User: What surface does this minibinder cover on its target, a Streptomyces bacteriocin?

Target: MKKALFSLMTAAALATSVMAATPAQASVSYQVNPTRACQQQYGGGVFGASHYTWSPDGLYCYGLSFPAAITWIGTLDKHRIYSYCRATYGNRADAKVGAGWRLPESAWWCVVS

Starting binder: SYSLEELVEIYKRQYRMILPPGEAEEYIRRVEEIARSLPRDEAIRAMYNLILEALAKAQARAAAQ

Computed backbone of the complex, before any changes:
């Protein structure tokens, strides 16, 4: 008795295109405290930060003095916030405006990659 | 040195810089009331303490974002 073995192994090479996913670059974001950024940029005479126009680019640093109260020290623009981010988190830090920000004083983030 | 009238105008501008319009006008009314009702030195100290309150409020608002 001879059994005919018919091999049905048709090796269809299924060319599965495996796209190697590049690992996502991790990043960490830290919200900027504008008072601390102002203090780092201008020194200990800073009392706080505020806005002189409704924009993330419209921040300024101020001191307080009796009796005239708010004393203008200088602006807190993207360039100074970027400098603060790098001074605080290293040379891989960048400064970005958060999507959907509501107040200029809370709009900025240091993004470290 | 500043006159009380000069300081009142300075404080009005500062409230308009740090607060929304309706809220700023509320503090401005309080500054005007202080200036009318207190002797100069007491009025200046009260106005200074009042803007510290407004700055703390603005800080709390920013922190809640």
């Amino acid at each position: 008795m001879k059994k005919a073995l018919f091999s049905l192994m048709t090796a269809a090479a299924l060319a599965t295109s495996v796209m190697a996913a590049t690992p996502a670059q991790a990043s960490v974001s830290y919200q900027v405290n504008p008072t601390r950024a102002c203090q780092q940029q201008y020194g200990g005479g800073v009392f706080g930060a505020s806005h002189y126009t409704w924009s993330p680019d419209g921040l300024y640093c101020y001191g307080l003095s009796f009796p005239a109260a708010i004393t203008w020290i200088g602006t807190l623009d993207k360039h100074r916030i970027y400098s603060y981010c790098r001074a605080t988190y290293g040379n891989r830090a960048d400064a970005k405006v958060g999507a959907g920000w509501r107040l200029p004083e809370s709009a900025w983030w240091c993004v470290v990659s | 040195s500043y006159s009380l009238e000069e300081l009142v105008e300075i404080y009005k501008r500062q409230y308009r810089m740090i607060l929304p319009p309706g809220e700023a006008e509320e503090y401005i009314r309080r500054v005007e009331e202080i200036a009318r009702s207190l002797p100069r030195d007491e009025a200046i100290r009260a106005m200074y303490n009042l803007i510290l309150e407004a700055l703390a409020k603005a800080q709390a608002r920013a922190a809640a974002q």

Advisor: It mainly covers the target's F66–A69 loop and neighboring strand residues, using its first and third helices. Its C-terminal end reaches the target's R102, L103 and S106. All structures and binding effects here are computed predictions, not laboratory measurements.

User: What does L7Y+I44T do to the binder?

Advisor: Predicted binding is weaker. In helix 1, Y7 keeps leucine's contact with target P67 but loses A68. In helix 3, T44 still meets F66 and adds P67, though a small polar side chain may suit that greasy patch less well.

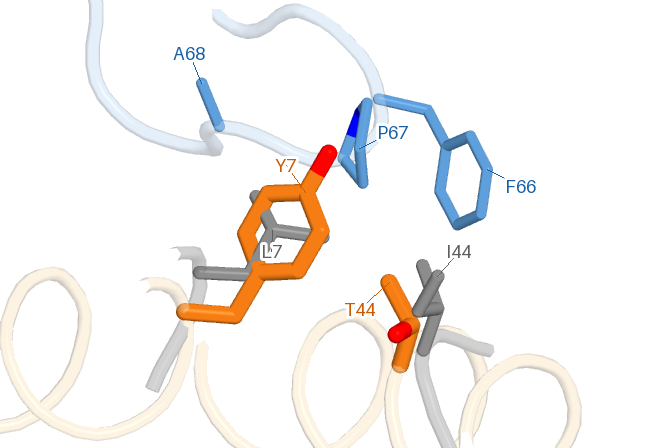
L7Y+I44T beside target F66, P67 and A68, with old side chains gray, new ones orange and target residues blue. Each close-up shows one of several predicted models, with close polar atoms joined by dashes; only those that persist from model to model count as bonds in the text.

User: And Y11A+Q14K+Y48W+A62E?

Advisor: This mutant falls far behind in the prediction, with no reliable placement on the target. Originally, binder Y11 hydrogen-bonds to the backbone of target P67, Q14 to those of A68 and I70, and Y48 rests on F66 and A69. Disturbing these together may undo the grip on the loop.

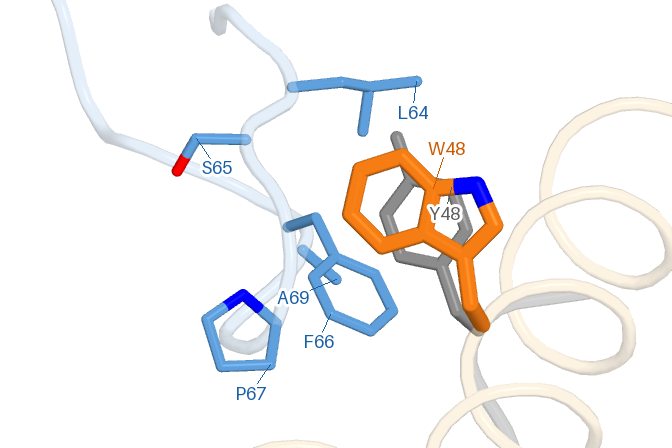
Y48W, overlaid on the earlier pose, near target F66 and A69.

User: What about I10R+A62Q?

Advisor: It is predicted to stabilize the complex and becomes the working design. Both original side chains only graze the target. R10, in helix 1, now hydrogen-bonds to the backbone of target A68 and I70. Q62, in helix 3, bonds to the A49 backbone and lies against E105, while its own backbone bonds to S106. Longer polar side chains seem to reach groups the old ones cannot.

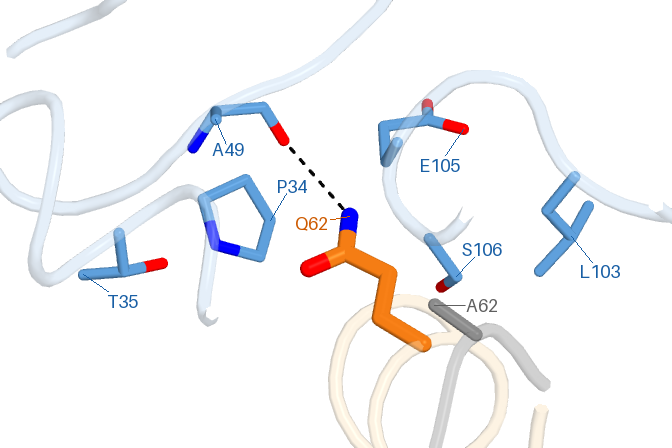
A62Q among target A49, E105 and S106.

User: How does Y11L+Q14R+I44R+R45L fare?

Advisor: It underperforms badly in silico, and its pose is uncertain. The edits replace the loop-binding Y11 and Q14 along with I44 and R45, which both lean on target F66, so no single cause stands out.

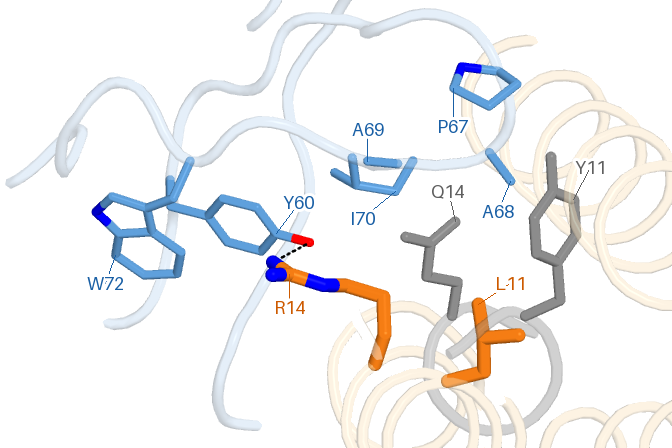
Q14R+Y11L beside target P67 through I70.

User: What happens with I51M?

Advisor: Predicted binding is essentially unchanged, so the working design keeps isoleucine. I51 in helix 3 sits against target A69, whereas methionine only brushes A69 and I70. Elsewhere, binder I18 meets I70 and Q62 bonds to E105, perhaps compensating.

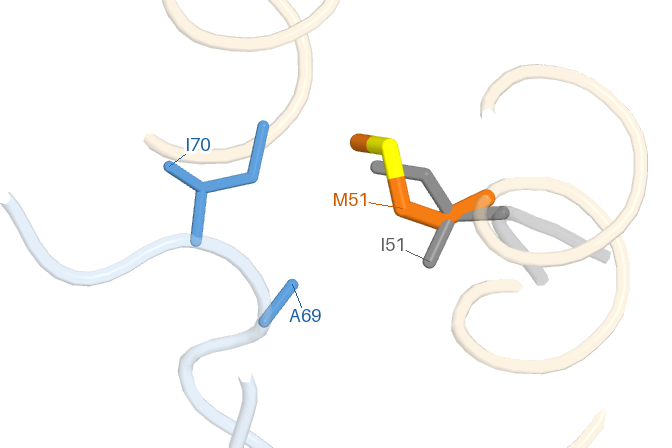
I51M near target A69 and I70.

User: And I44L?

Advisor: The calculation favors it, and L44 joins the working design. Both isomers rest on target F66, so the contacts do not explain the gain. Leucine may fit the ring better or steady helix 3, since it forms helices more readily.

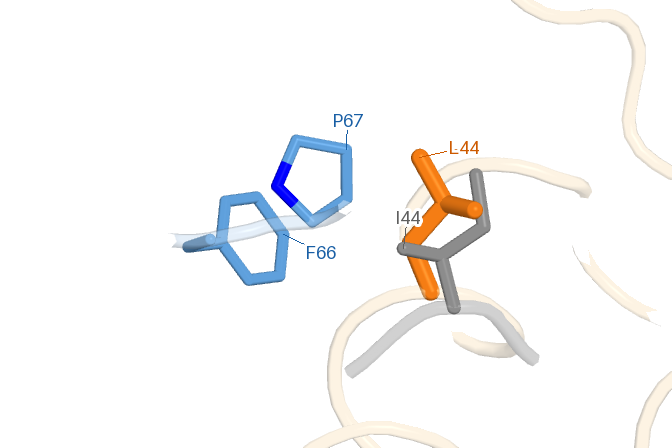
I44L beside target F66 and P67.

User: What does Q14R do alone?

Advisor: It is predicted to destabilize the complex severely, leaving no dependable pose. Glutamine's amide bonds to the backbone of target A68 and I70. Arginine is longer and its side chain only donates hydrogen bonds, so it probably cannot reproduce that arrangement.

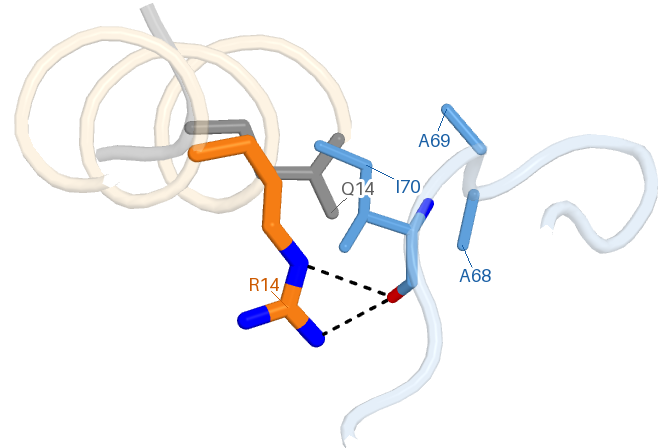
Q14R near target A68, A69 and I70.

User: What about R10I+Q14L+R40P+Y48F?

Advisor: Predicted binding is far weaker, with no trustworthy pose. The hydrocarbon side chains at 10 and 14 cannot hydrogen-bond to target A68 and I70, a plausible cause. Y48, against S65, F66 and A69, also loses its hydroxyl, while R40 has no lasting target contact to lose.

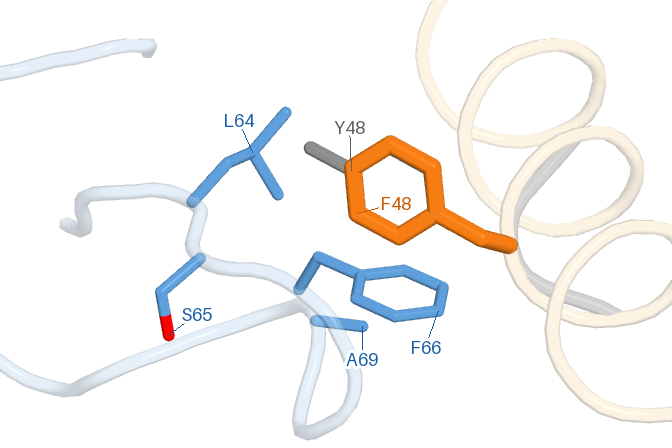
Y48F, overlaid on the earlier pose, near target S65, F66 and A69.

User: And R10I+Q14V?

Advisor: The calculation strongly disfavors it and cannot place the binder with confidence. The same hydrogen bonds to target A68 and I70 become impossible. The starting design docks with I10, which points toward Q14V as the larger problem.

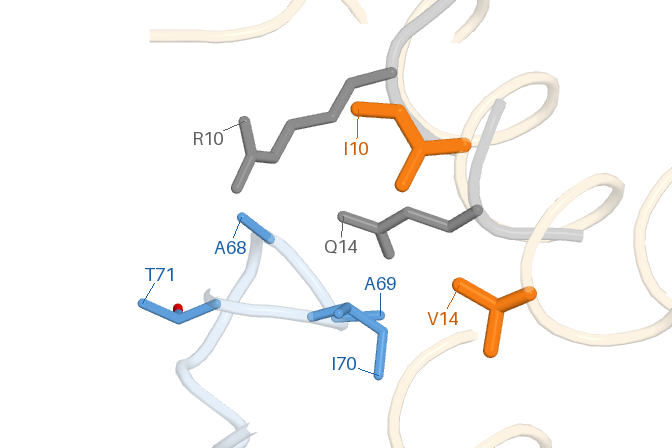
Q14V+R10I beside target A68 through T71.

User: How does R10F fare?

Advisor: It comes out far behind in the prediction, without a credible pose. Phenylalanine cannot make arginine's bonds to target A68 and I70. Since the starting isoleucine lacks them too, the ring's bulk may add to the damage.

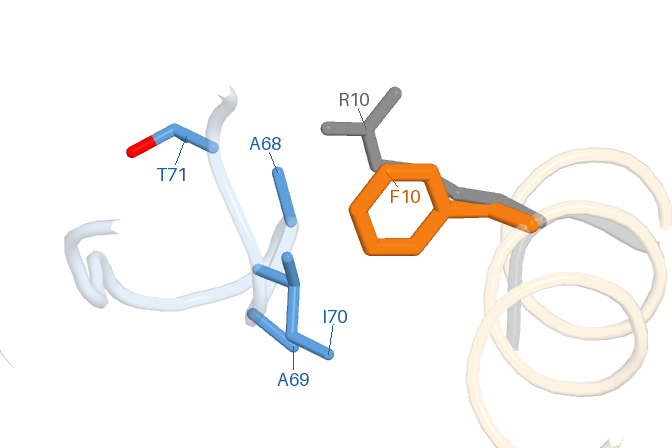
R10F, overlaid on the earlier pose, near target A68 through T71.

User: What about L7R+Q14N+I51T+Q65E?

Advisor: This mutant underperforms by a wide margin in silico. N14 keeps an amide and touches target I70, but seems too short for glutamine's backbone bonds. T51 loses A69, while R7 stays on P67. At the binder's tip, E65 gains a salt bridge to target R102, which does not rescue the combination.

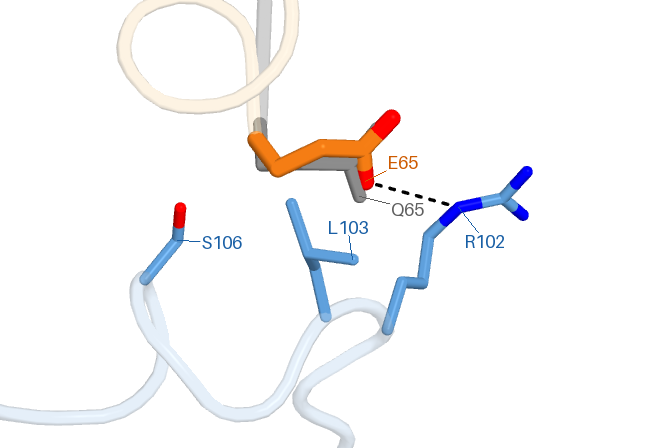
Q65E among target R102, L103 and S106.

User: And L7Y+Y11W?

Advisor: It is predicted to destabilize the complex. Y7 still touches target P67, and W11 preserves the hydrogen bond to its backbone, but leans on P67 instead of A69. The larger rings may fit this loop less well, though neither edit is tested alone.

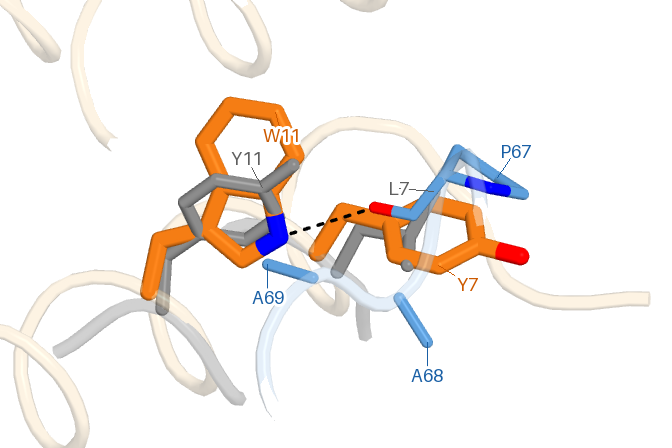
Y11W+L7Y beside target P67, A68 and A69.

User: What does Q14L do by itself?

Advisor: Predicted binding is much weaker, and no convincing pose emerges. Leucine is roughly glutamine's size but cannot bond to the backbone of target A68 and I70, suggesting that filling the space is not enough.

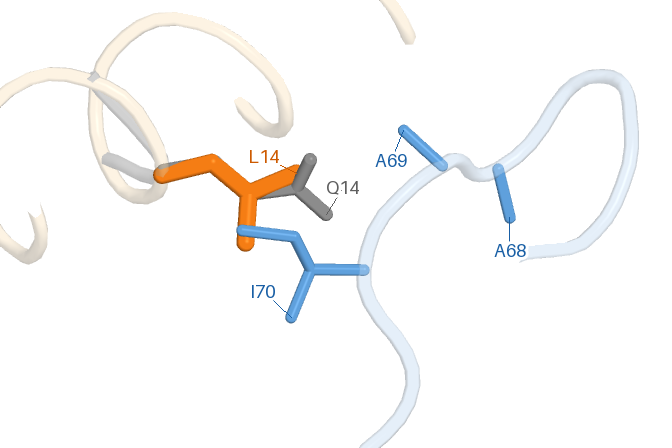
Q14L, overlaid on the earlier pose, near target A68, A69 and I70.

User: What happens with Q62A?

Advisor: The calculation disfavors it. Alanine keeps the binder's backbone bond to target S106 but loses the bond to A49 and the contact with E105. This reversal shows that the glutamine side chain makes its own contribution to predicted binding.

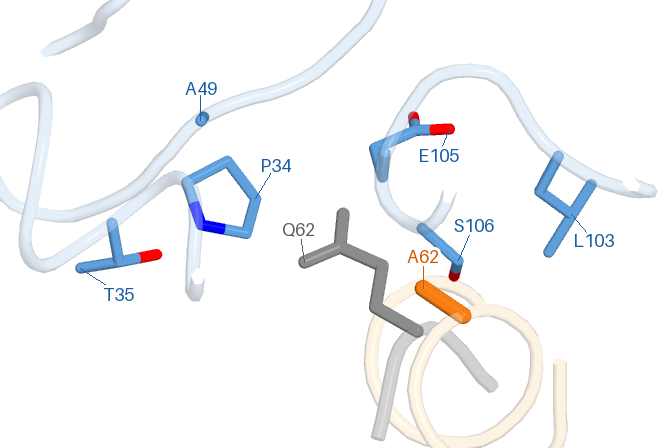
Q62A among target A49, E105 and S106.

User: And R10E+Q65G?

Advisor: It falls well behind in the prediction. E10 only skims target A68, probably because a carboxylate cannot donate hydrogen bonds to backbone carbonyls as arginine can. G65 gives up glutamine's contacts with R102 and L103 and scarcely reaches S106. Either loss could matter.

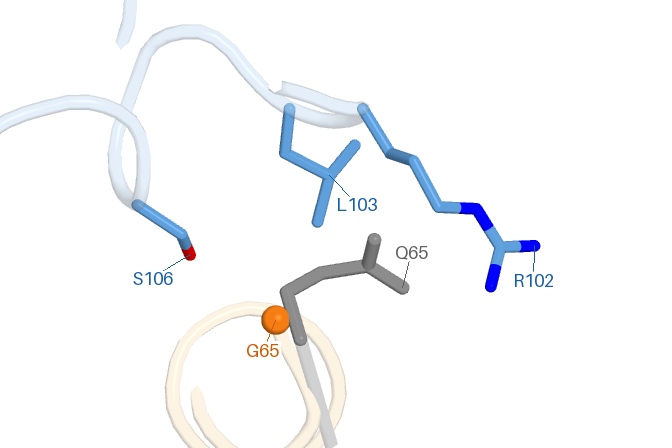
Q65G near target R102, L103 and S106.

User: What about Y15F+R40P+I51M+L55V?

Advisor: It outperforms in silico and becomes the working design. In helix 3, M51 keeps the contact with target A69, while the smaller V55 retains F47 and L64 but loses Y62. Positions 15 and 40 make no persistent target contact before or after, so they may act through the binder's fold. Binder I18 meets I70 and Q62 bonds to E105, but both also happen with the neutral I51M alone, leaving the gain unexplained.

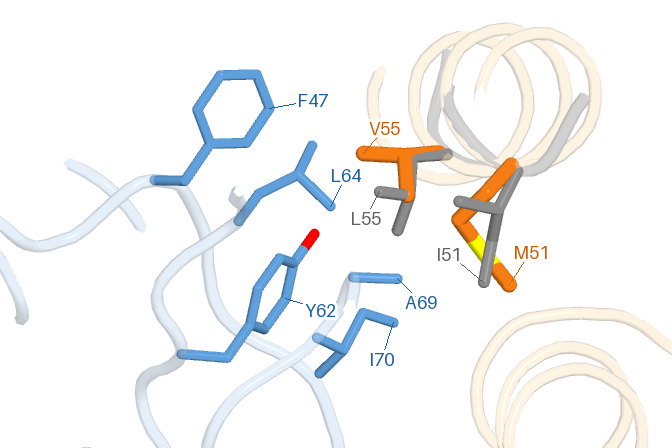
L55V+I51M beside target F47, Y62, L64, A69 and I70.

User: Which design is best overall?

Advisor: This working design, carrying I10R+Y15F+R40P+I44L+I51M+L55V+A62Q. It comes out far ahead of the start in the prediction, with a confidently modelled interface.

Final binder: SYSLEELVERYKRQFRMILPPGEAEEYIRRVEEIARSLPPDEALRAMYNLMLEAVAKAQARQAAQ

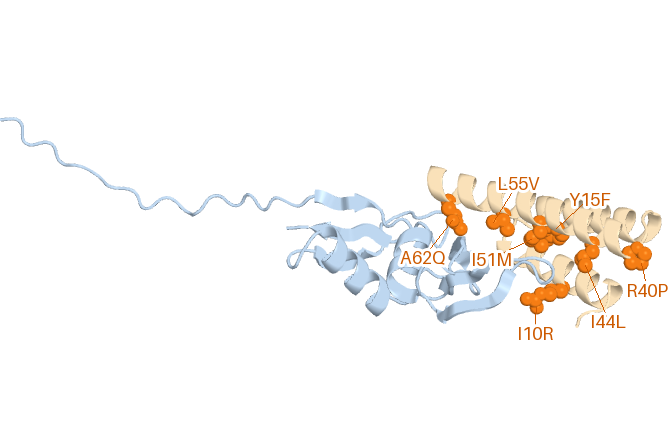
The whole final complex, with the target pale blue, the binder pale orange and side chains that differ from the start as orange spheres.

User: What does this target want from a binder?

Advisor: The predictions favor hydrogen bonds to the backbone of target P67, A68 and I70, supplied by tyrosine at binder position 11, arginine at 10 and glutamine at 14. Every mutant that replaces Q14 has far weaker predicted binding.

Around those bonds, the calculation favors largely nonpolar contacts: binder L7 on target P67, L44 and Y48 on F66, methionine or isoleucine at 51 on A69, and V55 on F47 and L64. Farther along, glutamine at 62 suits the target's A49 backbone and E105.

The predictions argue against replacing Q14 or putting phenylalanine at 10 or alanine at 62. Glutamate at 10 and larger rings at 7 and 11 also look unfavorable, though that evidence comes only from combined edits.